# Nanobody design against a Hyphomicrobiales thiamine-binding protein domain-containing protein

The target was a thiamine-binding protein domain-containing protein from Hyphomicrobiales.

Target sequence: MRVSADLCIVPMGVGPSVSPYVREIKGIIESSGLTATMHPNGTNIEGELSEICALAERCEARLAELGVQRTFFTLIFSTRRDKDQSMADKLAAVS

Starting nanobody, numbered sequentially along the chain: DVQLQASGGGSVQAGGSLRLSCVASQNIEDAFFLGWYRQVPGSQRERVALIYNGDPEYAGSVEGRFTISRDNAKNSIYLQMNNLKPEDSAVYYCRALLPLWYWGQGTQVTVSS

Modelled complex:
Amino acid sequence: MRVSADLCIVPMGVGPSVSPYVREIKGIIESSGLTATMHPNGTNIEGELSEICALAERCEARLAELGVQRTFFTLIFSTRRDKDQSMADKLAAVS
Amino acid sequence: DVQLQASGGGSVQAGGSLRLSCVASQNIEDAFFLGWYRQVPGSQRERVALIYNGDPEYAGSVEGRFTISRDNAKNSIYLQMNNLKPEDSAVYYCRALLPLWYWGQGTQVTVSS
């Protein structure tokens, strides 16, 4: 299922500088090649929900490797199932 | 850098079968995501099959005909494609989330009617 999602990942308890953690997360997101727009409070990402979930899980695992003990994650997305009728994989299955 | 090497494409008549292989240059056992995508000219790449969080997931158009699998000992991802249709003609790409996201090279599948 393709979605447009907003992903916000906040490392907690790491002091005032979050820059090293944000750089790591940015690298993971950018390597995805998904349509992504960075903004001050997160990243808007378009893609398959499973891809976005895997990316979020990888980001959490990376922060854990870097010693972050608490994170605040939000994943906000909406779905549009009338577009499912035009998606190639779903249209092929029902047509 | 991680490399994904896809192979096994070719030409086949409708109703035929092909098996695609993708060999990673590093261990895939802990991959967060493994998948196969396909692209026809002028379109975006579309999901065909993936492994995320245990169970395989498939595009509706290939469900029951295609099977994704993995062999961790060989660092390989496979796509078994049965009962092929002309609509399955595309360049097929493997994809993985290892430390970062990677794409394989494409392998052409051509299904003649």
């Amino acid at each position: 299922m393709r979605v447009s999602a907003d992903l916000c990942i906040v490392p907690m308890g790491v002091g005032p500088s979050v820059s090293p953690y944000v750089r790591e997360i940015k690298g993971i997101i950018e390597s995805s090649g998904l349509t992504a727009t960075m903004h001050p409070n997160g990243t808007n990402i378009e893609g398959e929900l499973s891809e976005i979930c895997a990316l979020a899980e990888r980001c959490e695992a990376r922060l854990a490797e870097l010693g972050v003990q608490r994170t605040f994650f939000t994943l906000i997305f909406s779905t549009r199932r009338d577009k499912d009728q035009s998606m190639a994989d779903k249209l092929a299955a029902v047509s | 850098d991680v490399q994904l090497q896809a192979s096994g494409g070719g030409s086949v008549q409708a109703g035929g079968s092909l098996r695609l292989s993708c060999v990673a240059s590093q261990n895939i056992e802990d991959a967060f995501f493994l998948g196969w995508y396909r692209q026809v000219p002028g379109s975006q790449r579309e999901r065909v099959a993936l492994i995320y969080n245990g169970d395989p997931e498939y595009a509706g158009s290939v469900e029951g005909r295609f099977t994704i699998s993995r062999d961790n000992a060989k660092n390989s991802i496979y796509l078994q494609m049965n009962n092929l249709k002309p609509e399955d003609s595309a360049v097929y790409y493997c994809r993985a989330l290892l430390p970062l996201w990677y794409w394989g090279q494409g392998t052409q599948v051509t299904v003649s009617s």

All structures and outcomes here were computed predictions, not experimental measurements.

## The CDR3 loop

The first candidate changed the binder's arginine 95 to asparagine and leucine 97 to lysine. Neither had assignable contacts, because the starting design had no reliable pose. The substitutions reduced predicted affinity for the target. The candidate's placement was also uncertain, so contacts could not explain the result.

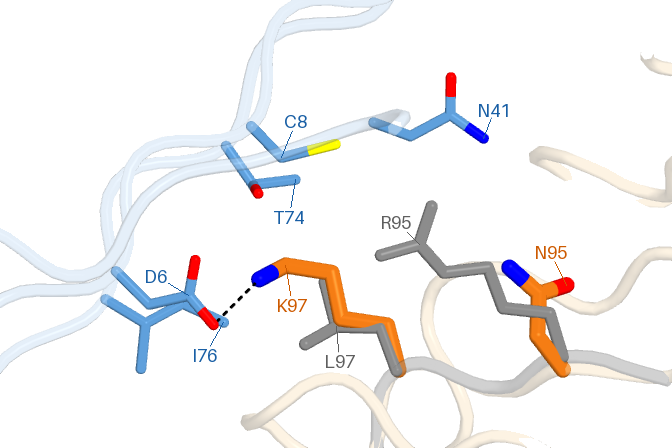
Arginine 95 to asparagine and leucine 97 to lysine are overlaid near target Asp6, Cys8, Asn41, Thr74 and Ile76, with old side chains gray, new ones orange and target residues blue. The close-ups each come from a single predicted structure, whose polar contacts are dashed; the text goes by what most predictions agree on, which may be fewer bonds.

Proline 99 to leucine was also made in the starting design, with no contacts to go on. Against the target, it made for a far better predicted binder and became the parent sequence. Leu99 packed against target Arg62, and its backbone hydrogen-bonded to target Arg58. Proline restricts the backbone, so replacing it may have let the loop settle against this helix.

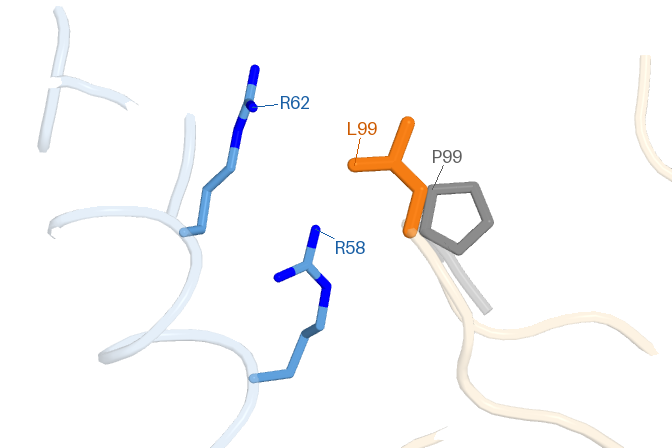
Proline 99 to leucine is shown with target Arg58 and Arg62.

## The three loops against the target helices

Phenylalanine 32 to isoleucine, leucine 50 to tyrosine and tryptophan 101 to phenylalanine altered CDR1, CDR2 and CDR3, respectively. Phe32 had rested on target Glu57, Arg58 and Ala61, and Leu50 on target Ser50. Trp101 had covered target Ser31, Ser32, Glu51 and Leu55, with a backbone hydrogen bond to Ser31. In the modelled complex, this candidate bound far less favorably than the parent sequence. No dependable pose emerged, and no single substitution could be blamed.

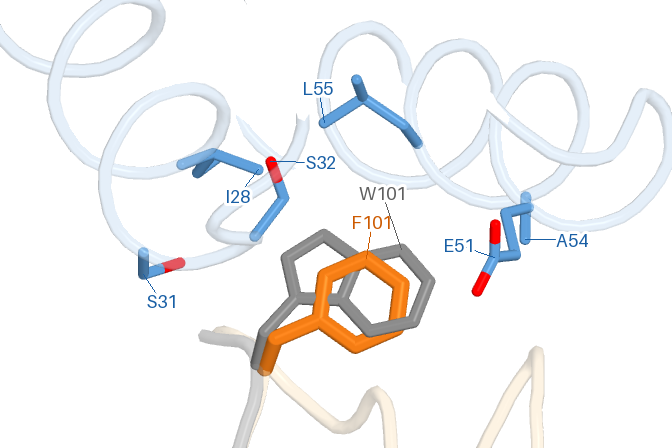
Tryptophan 101 to phenylalanine is laid onto the parent pose near target Ser31, Ser32, Glu51 and Leu55.

Leucine 50 to tyrosine was next combined with leucine 97 to methionine and leucine 100 to arginine. Leu50 had touched target Ser50, Leu97 target Ala54 and Arg58, and Leu100 target Ile28 and Ser31. This candidate was predicted to bind much less tightly than the parent sequence. It could not be placed reliably, perhaps because added bulk and charge fitted poorly where the leucines had packed.

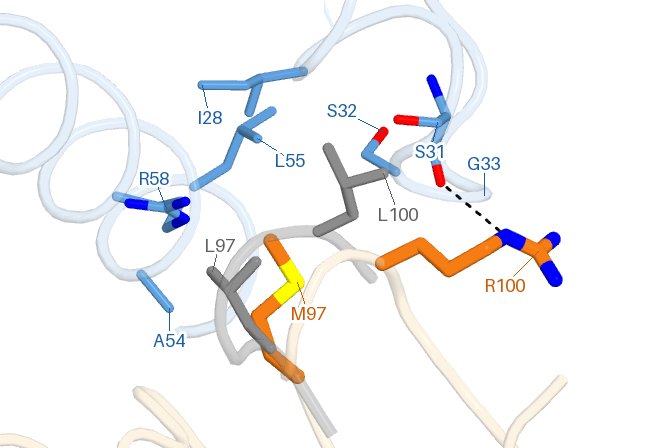
Leucine 97 to methionine and leucine 100 to arginine appear with target Ile28, Ser31, Ala54 and Arg58.

Another candidate carried leucine 50 to valine, arginine 95 to glutamate and leucine 98 to tyrosine. Leu50 had met target Ser50, and the Leu98 backbone had hydrogen-bonded to target Arg58. Arg95 had formed a salt bridge with target Glu51 and a hydrogen bond to the target Ser32 backbone. Relative to the parent sequence, it was expected to bind far worse. Its pose was unresolved, though repulsion between Glu95 and target Glu51 may have contributed.

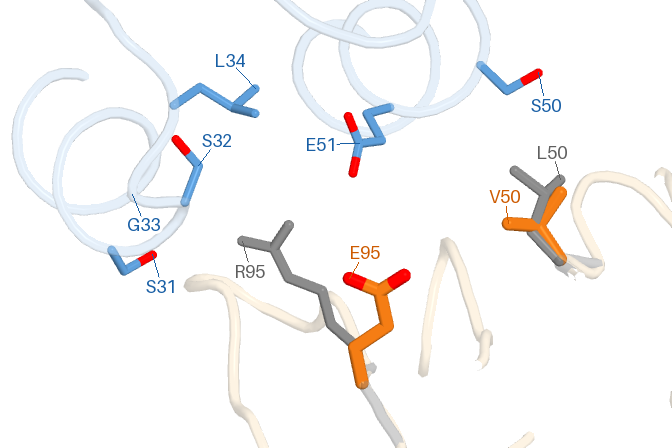
Arginine 95 to glutamate and leucine 50 to valine are laid onto the parent pose near target Ser32, Ser50 and Glu51.

Phenylalanine 32 to tryptophan was paired with leucine 99 to arginine. Phe32 had lain against target Glu57, Arg58 and Ala61, while Leu99 had contacted target Arg58 and Arg62. The predicted effect was favorable, and both substitutions entered the parent sequence. Trp32 covered the same residues, and Arg99 kept the backbone bond to Arg58 but lost the Arg62 packing. The larger ring may have covered the helix better, although neither change was isolated.

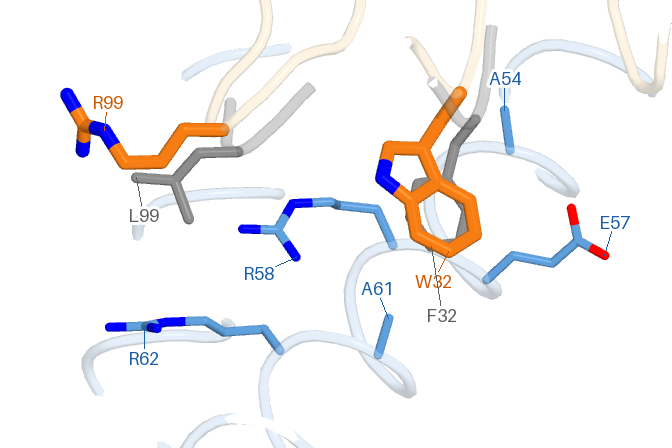
Phenylalanine 32 to tryptophan and leucine 99 to arginine are shown with target Glu57, Arg58, Ala61 and Arg62.

Leucine 100 to aspartate and tryptophan 101 to phenylalanine changed neighbors that together had covered target Ile28, Ser31, Ser32, Glu51 and Leu55. The pair sharply reduced predicted affinity. No trustworthy pose remained. A charge beside the nonpolar Ile28, a smaller ring, or both could have been responsible.

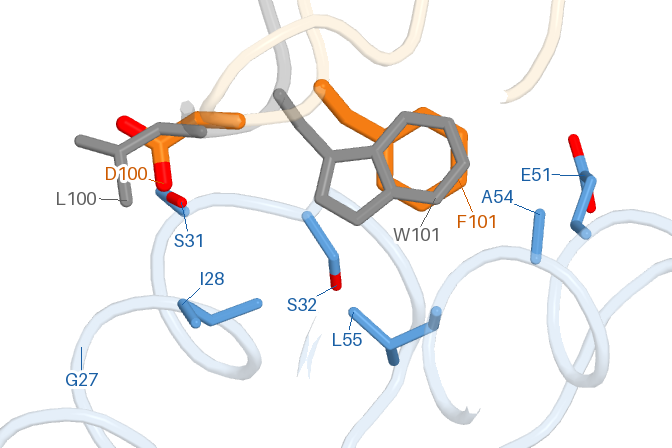
Leucine 100 to aspartate and tryptophan 101 to phenylalanine appear with target Ile28, Ser31, Ser32 and Leu55.

## Around target Ser50 and Glu51

Phenylalanine 33 to tyrosine, in CDR1, accompanied tryptophan 101 to phenylalanine. Phe33 had packed against target Ser50, Glu51 and Ala54, and Trp101 against target Ser31, Ser32, Glu51 and Leu55. Together they made for a far worse predicted binder.

Tyr33 kept the old contacts, but Phe101 no longer reached target Glu51, and neither did framework Tyr37. Target Ser50 lost the binder's Leu50 and Glu57 as partners and gained a hydrogen bond from framework Arg47. The altered rings seemed to have disturbed the surrounding contacts.

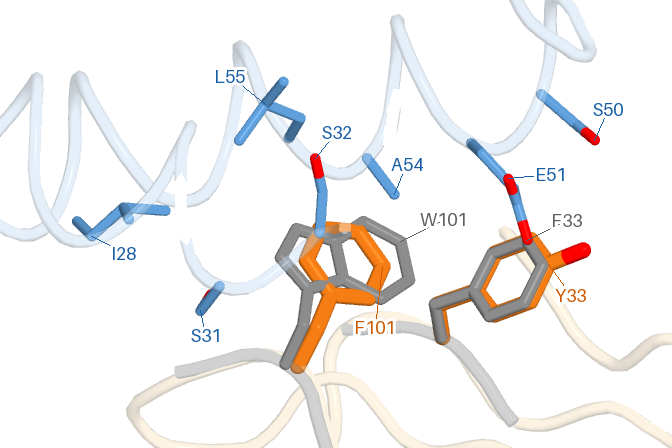
Phenylalanine 33 to tyrosine and tryptophan 101 to phenylalanine are shown with target Ser31, Ser50, Glu51 and Ala54.

Phenylalanine 33 to leucine and leucine 50 to asparagine replaced two residues that had touched target Ser50, with Phe33 also reaching Glu51 and Ala54. In the modelled complex, the candidate bound about as favorably as the parent sequence, which was retained. Leu33 kept only Glu51 and Ala54, while Asn50 hydrogen-bonded to Ser50. The new polar contact may have offset the lost packing.

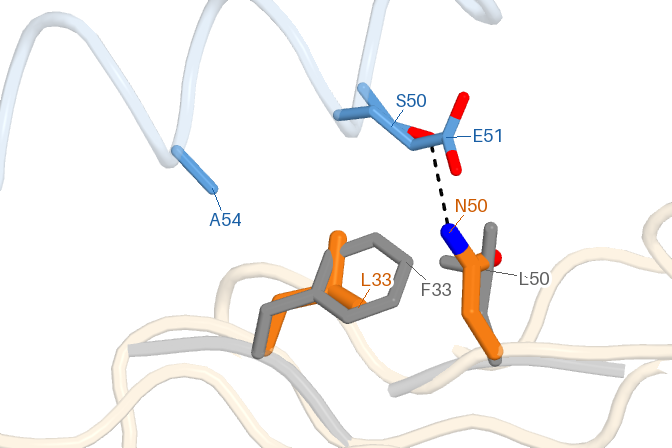
Phenylalanine 33 to leucine and leucine 50 to asparagine appear with target Ser50, Glu51 and Ala54.

Arginine 95 to phenylalanine came with leucine 97 to tyrosine. Arg95 had bonded to target Ser32 and Glu51, and Leu97 had sat against target Ala54 and Arg58. The candidate was computed to bind far less tightly than the parent sequence. It had no convincing pose, possibly because two added rings crowded the interface.

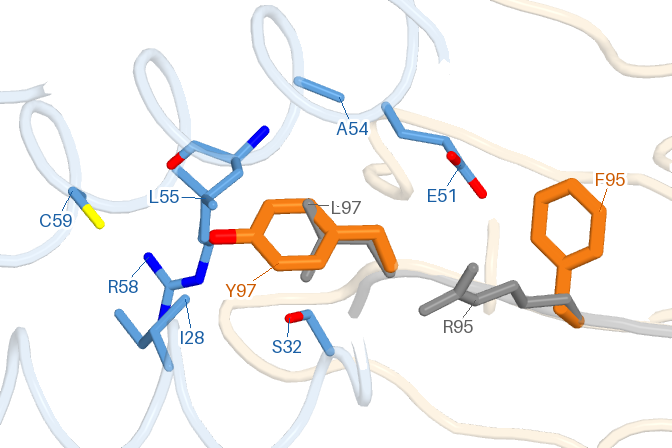
Arginine 95 to phenylalanine and leucine 97 to tyrosine are laid onto the parent pose near target Ser32, Glu51, Ala54 and Arg58.

## The CDR3 tip and CDR2

Leucine 100 to threonine changed only the residue lying against target Ile28 and Ser31. Relative to the parent sequence, it was predicted to bind far worse. Thr100 hydrogen-bonded to Ser31 but gave up the packing. In this parent, the bond apparently did not make up for the longer side chain's contacts.

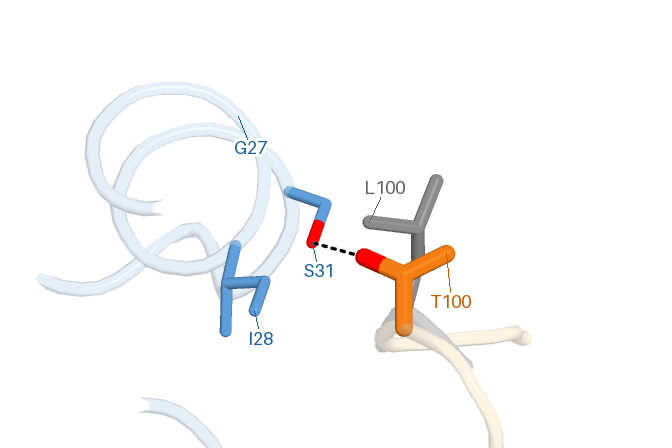
Leucine 100 to threonine is shown with target Gly27, Ile28 and Ser31.

Asparagine 53 to histidine, in CDR2, was combined with leucine 98 to glycine. Asn53 had only grazed target Glu57, and the Leu98 backbone had bonded to target Arg58. The computed effect was strongly unfavorable. The pose became uncertain. Glycine can make the same backbone bond, but its flexibility may have loosened CDR3, and a cost from histidine could not be excluded.

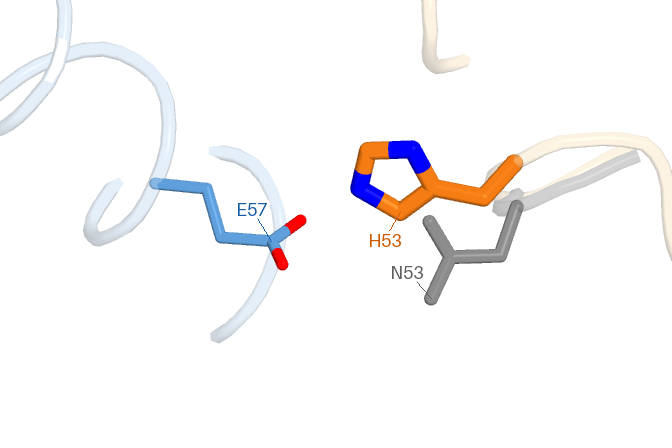
Asparagine 53 to histidine is laid onto the parent pose beside target Glu57.

Leucine 98 to alanine, leucine 100 to asparagine and tryptophan 101 to phenylalanine altered a stretch that had held target Arg58 and the patch around target Ser31. The substitutions greatly reduced predicted affinity. The binder shifted, leaving Ala98 brushing target Ser31, Ser32 and Gly33, and Asn100 and Phe101 without stable partners. Trp32 traded target Glu57 and Ala61 for Ala54, and Phe33 lost target Ser50. Shrinking three side chains probably removed support for the original pose.

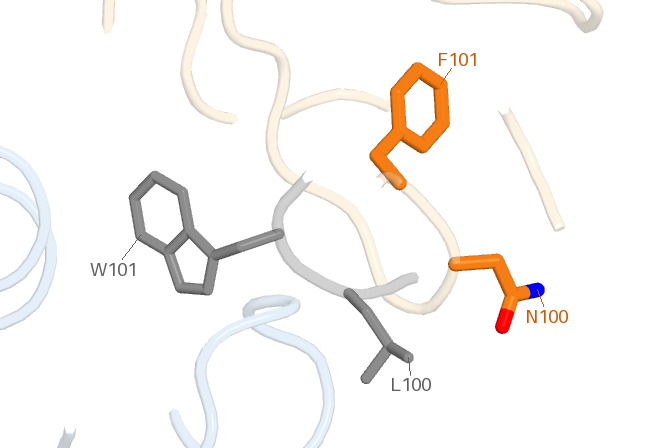
Leucine 100 to asparagine and tryptophan 101 to phenylalanine are shown with the parent laid onto the new pose.

Tyrosine 52 to asparagine replaced a CDR2 residue that had spanned target Ser50, Cys53, Ala54 and Glu57 and hydrogen-bonded to that glutamate. It made for a far worse predicted binder. No reliable pose was found. Asparagine can form hydrogen bonds, but it likely lacked the reach and flat surface to lie along this helix.

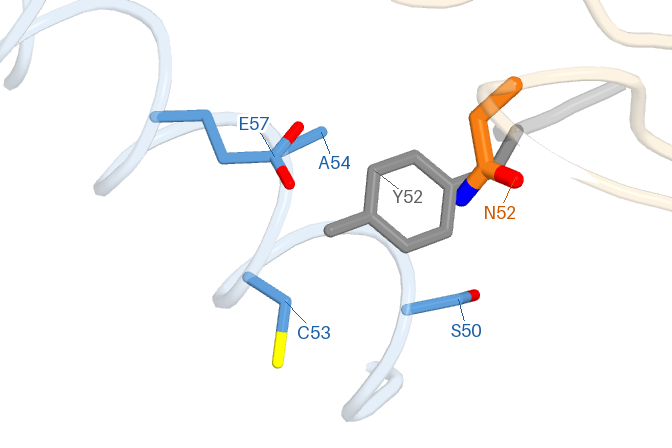
Tyrosine 52 to asparagine appears with target Ser50, Cys53, Ala54 and Glu57.

Phenylalanine 33 to methionine, tyrosine 52 to threonine and leucine 98 to glycine came together. The two rings had lined the target helix from Ser50 to Glu57, and Leu98 had bonded to target Arg58. Modelled binding was far less favorable than for the parent sequence. The candidate could not be positioned with confidence, plausibly because of lost aromatic packing, a looser loop, or both.

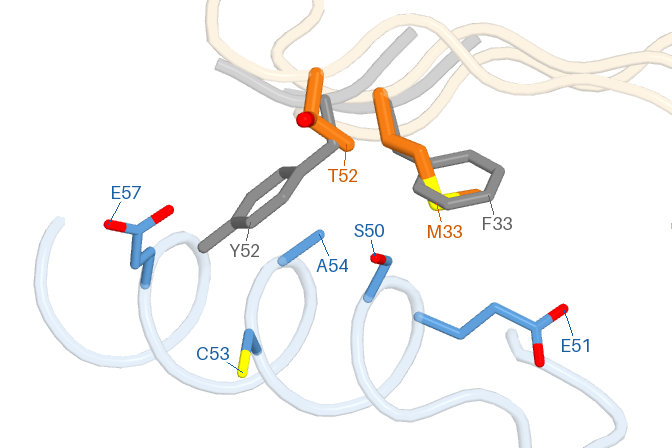
Phenylalanine 33 to methionine and tyrosine 52 to threonine are laid onto the parent pose near target Ser50, Glu51, Ala54 and Glu57.

## The patches at target Ala61 and Ser31

Tryptophan 32 to methionine changed the CDR1 residue covering target Glu57, Arg58 and Ala61. The candidate was predicted to bind less tightly than the parent sequence. Met32 kept Glu57 and Arg58 but missed Ala61, suggesting that a slim chain covered the helix less well than a ring. Elsewhere, Tyr52 gained a hydrogen bond to the target Cys53 backbone and Trp101 reached target Ala54, while Tyr37 and Tyr52 lost packing against target Glu51 and Glu57, respectively.

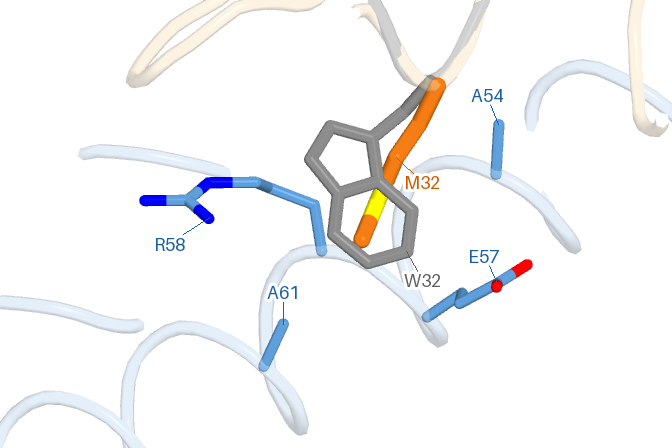
Tryptophan 32 to methionine is shown with target Ala54, Glu57, Arg58 and Ala61.

Asparagine 53 to serine, arginine 95 to asparagine and leucine 100 to methionine formed the next candidate. Asn53 had skimmed target Glu57, Arg95 had bonded to target Ser32 and Glu51, and Leu100 had touched target Ile28 and Ser31. It was expected to bind better than the parent sequence, and all three substitutions were carried forward.

Ser53 and Asn95 made no lasting target contact, and Met100 rested on Ser31. Framework Trp103 now hydrogen-bonded to the target Ser31 backbone and packed against Ser32. Trp101 exchanged target Glu51 and Leu55 for Ile28, and Phe33 lost target Ser50. A closer fit around Ser31 may have outweighed the lost salt bridge, but no one substitution could be credited.

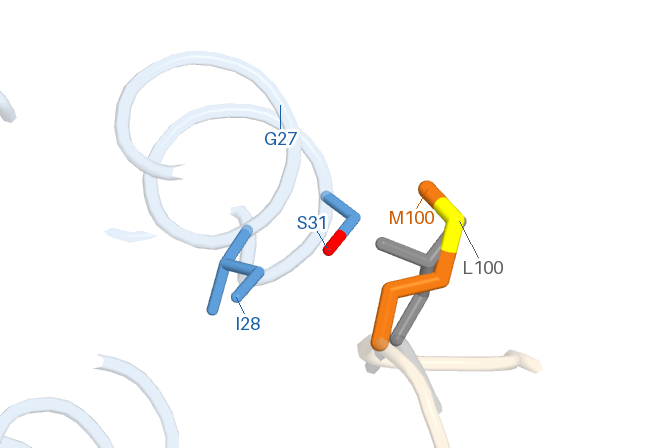
Leucine 100 to methionine appears with target Gly27, Ile28 and Ser31.

Tryptophan 32 to glutamine again replaced the ring over target Glu57, Arg58 and Ala61. The predicted effect was strongly unfavorable. Gln32 held only Arg58, and Tyr52 lost its packing against target Glu57. A smaller, polar side chain probably offered too little surface to alanine and the nonpolar stems of the charged residues.

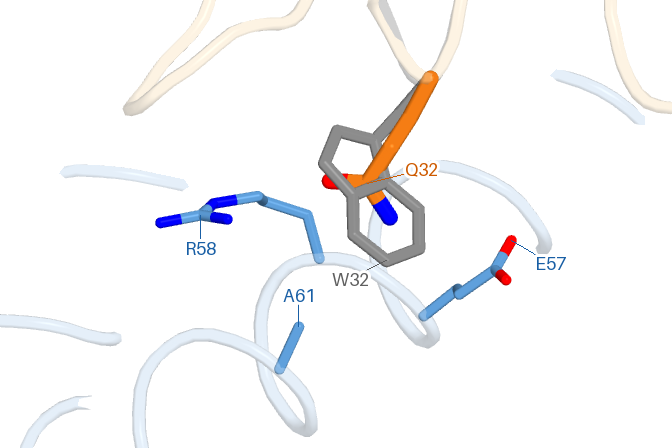
Tryptophan 32 to glutamine is shown with target Glu57, Arg58 and Ala61.

Methionine 100 to asparagine changed a residue resting on target Ser31. The substitution was roughly neutral for predicted affinity and was not kept. Asn100 lightly touched target Gly27, Ile28 and Ser31. Trp101 gained a hydrogen bond to the target Ile28 backbone and regained Leu55, which may have compensated.

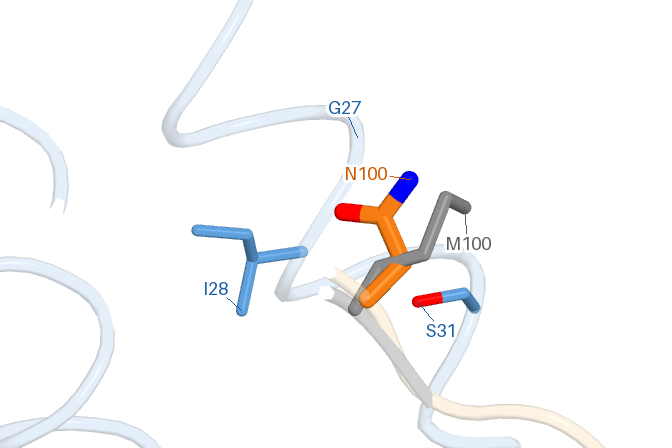
Methionine 100 to asparagine appears with target Gly27, Ile28 and Ser31.

## The whole interface

The best design carried Trp32, Ser53, Asn95, Arg99 and Met100. It had a confidently modelled interface and was predicted to bind far better than the starting nanobody.

Final sequence: DVQLQASGGGSVQAGGSLRLSCVASQNIEDAWFLGWYRQVPGSQRERVALIYSGDPEYAGSVEGRFTISRDNAKNSIYLQMNNLKPEDSAVYYCNALLRMWYWGQGTQVTVSS

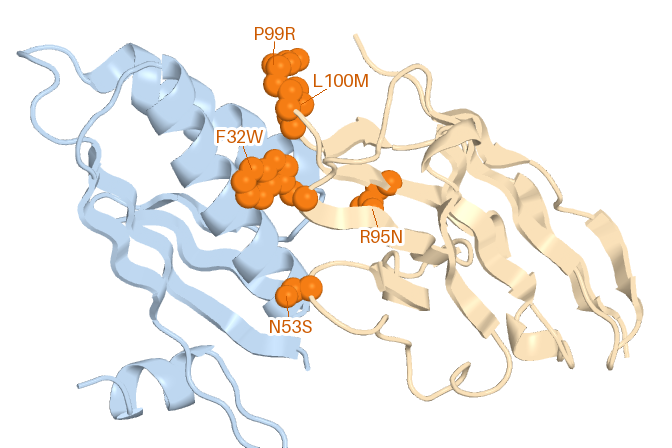
The final complex is shown with the target pale blue, the binder pale orange and side chains that differ from the start as orange spheres.

The predictions favored aromatic binder residues along the target helix from Ser50 to Ala61, most clearly Trp32 and Tyr52, where single substitutions were costly. Phe33 and Leu97 added nonpolar packing, although Leu33 paired with Asn50 was tolerated. The binder's Tyr37, Arg47 and Glu57 supplied polar contacts to target Glu51, Glu48 and Ser50, respectively, but were never varied.

In CDR3, positions 98 and 99 held target Arg58 through the backbone, and leucine or arginine suited position 99 where proline had not. Trp101 and Trp103 held the patch at target Ser31 and Ser32. Position 100 seemed to depend on context: threonine was costly in one parent, while asparagine matched methionine in a later one. The Arg95 salt bridge was dispensable in the final combination.

The predictions argued against proline at 99 and smaller, nonaromatic residues at 32 or 52. Every candidate that replaced Leu97, Leu98 or Trp101, or put a charge at 100, also fared worse, although those changes were only tried alongside others.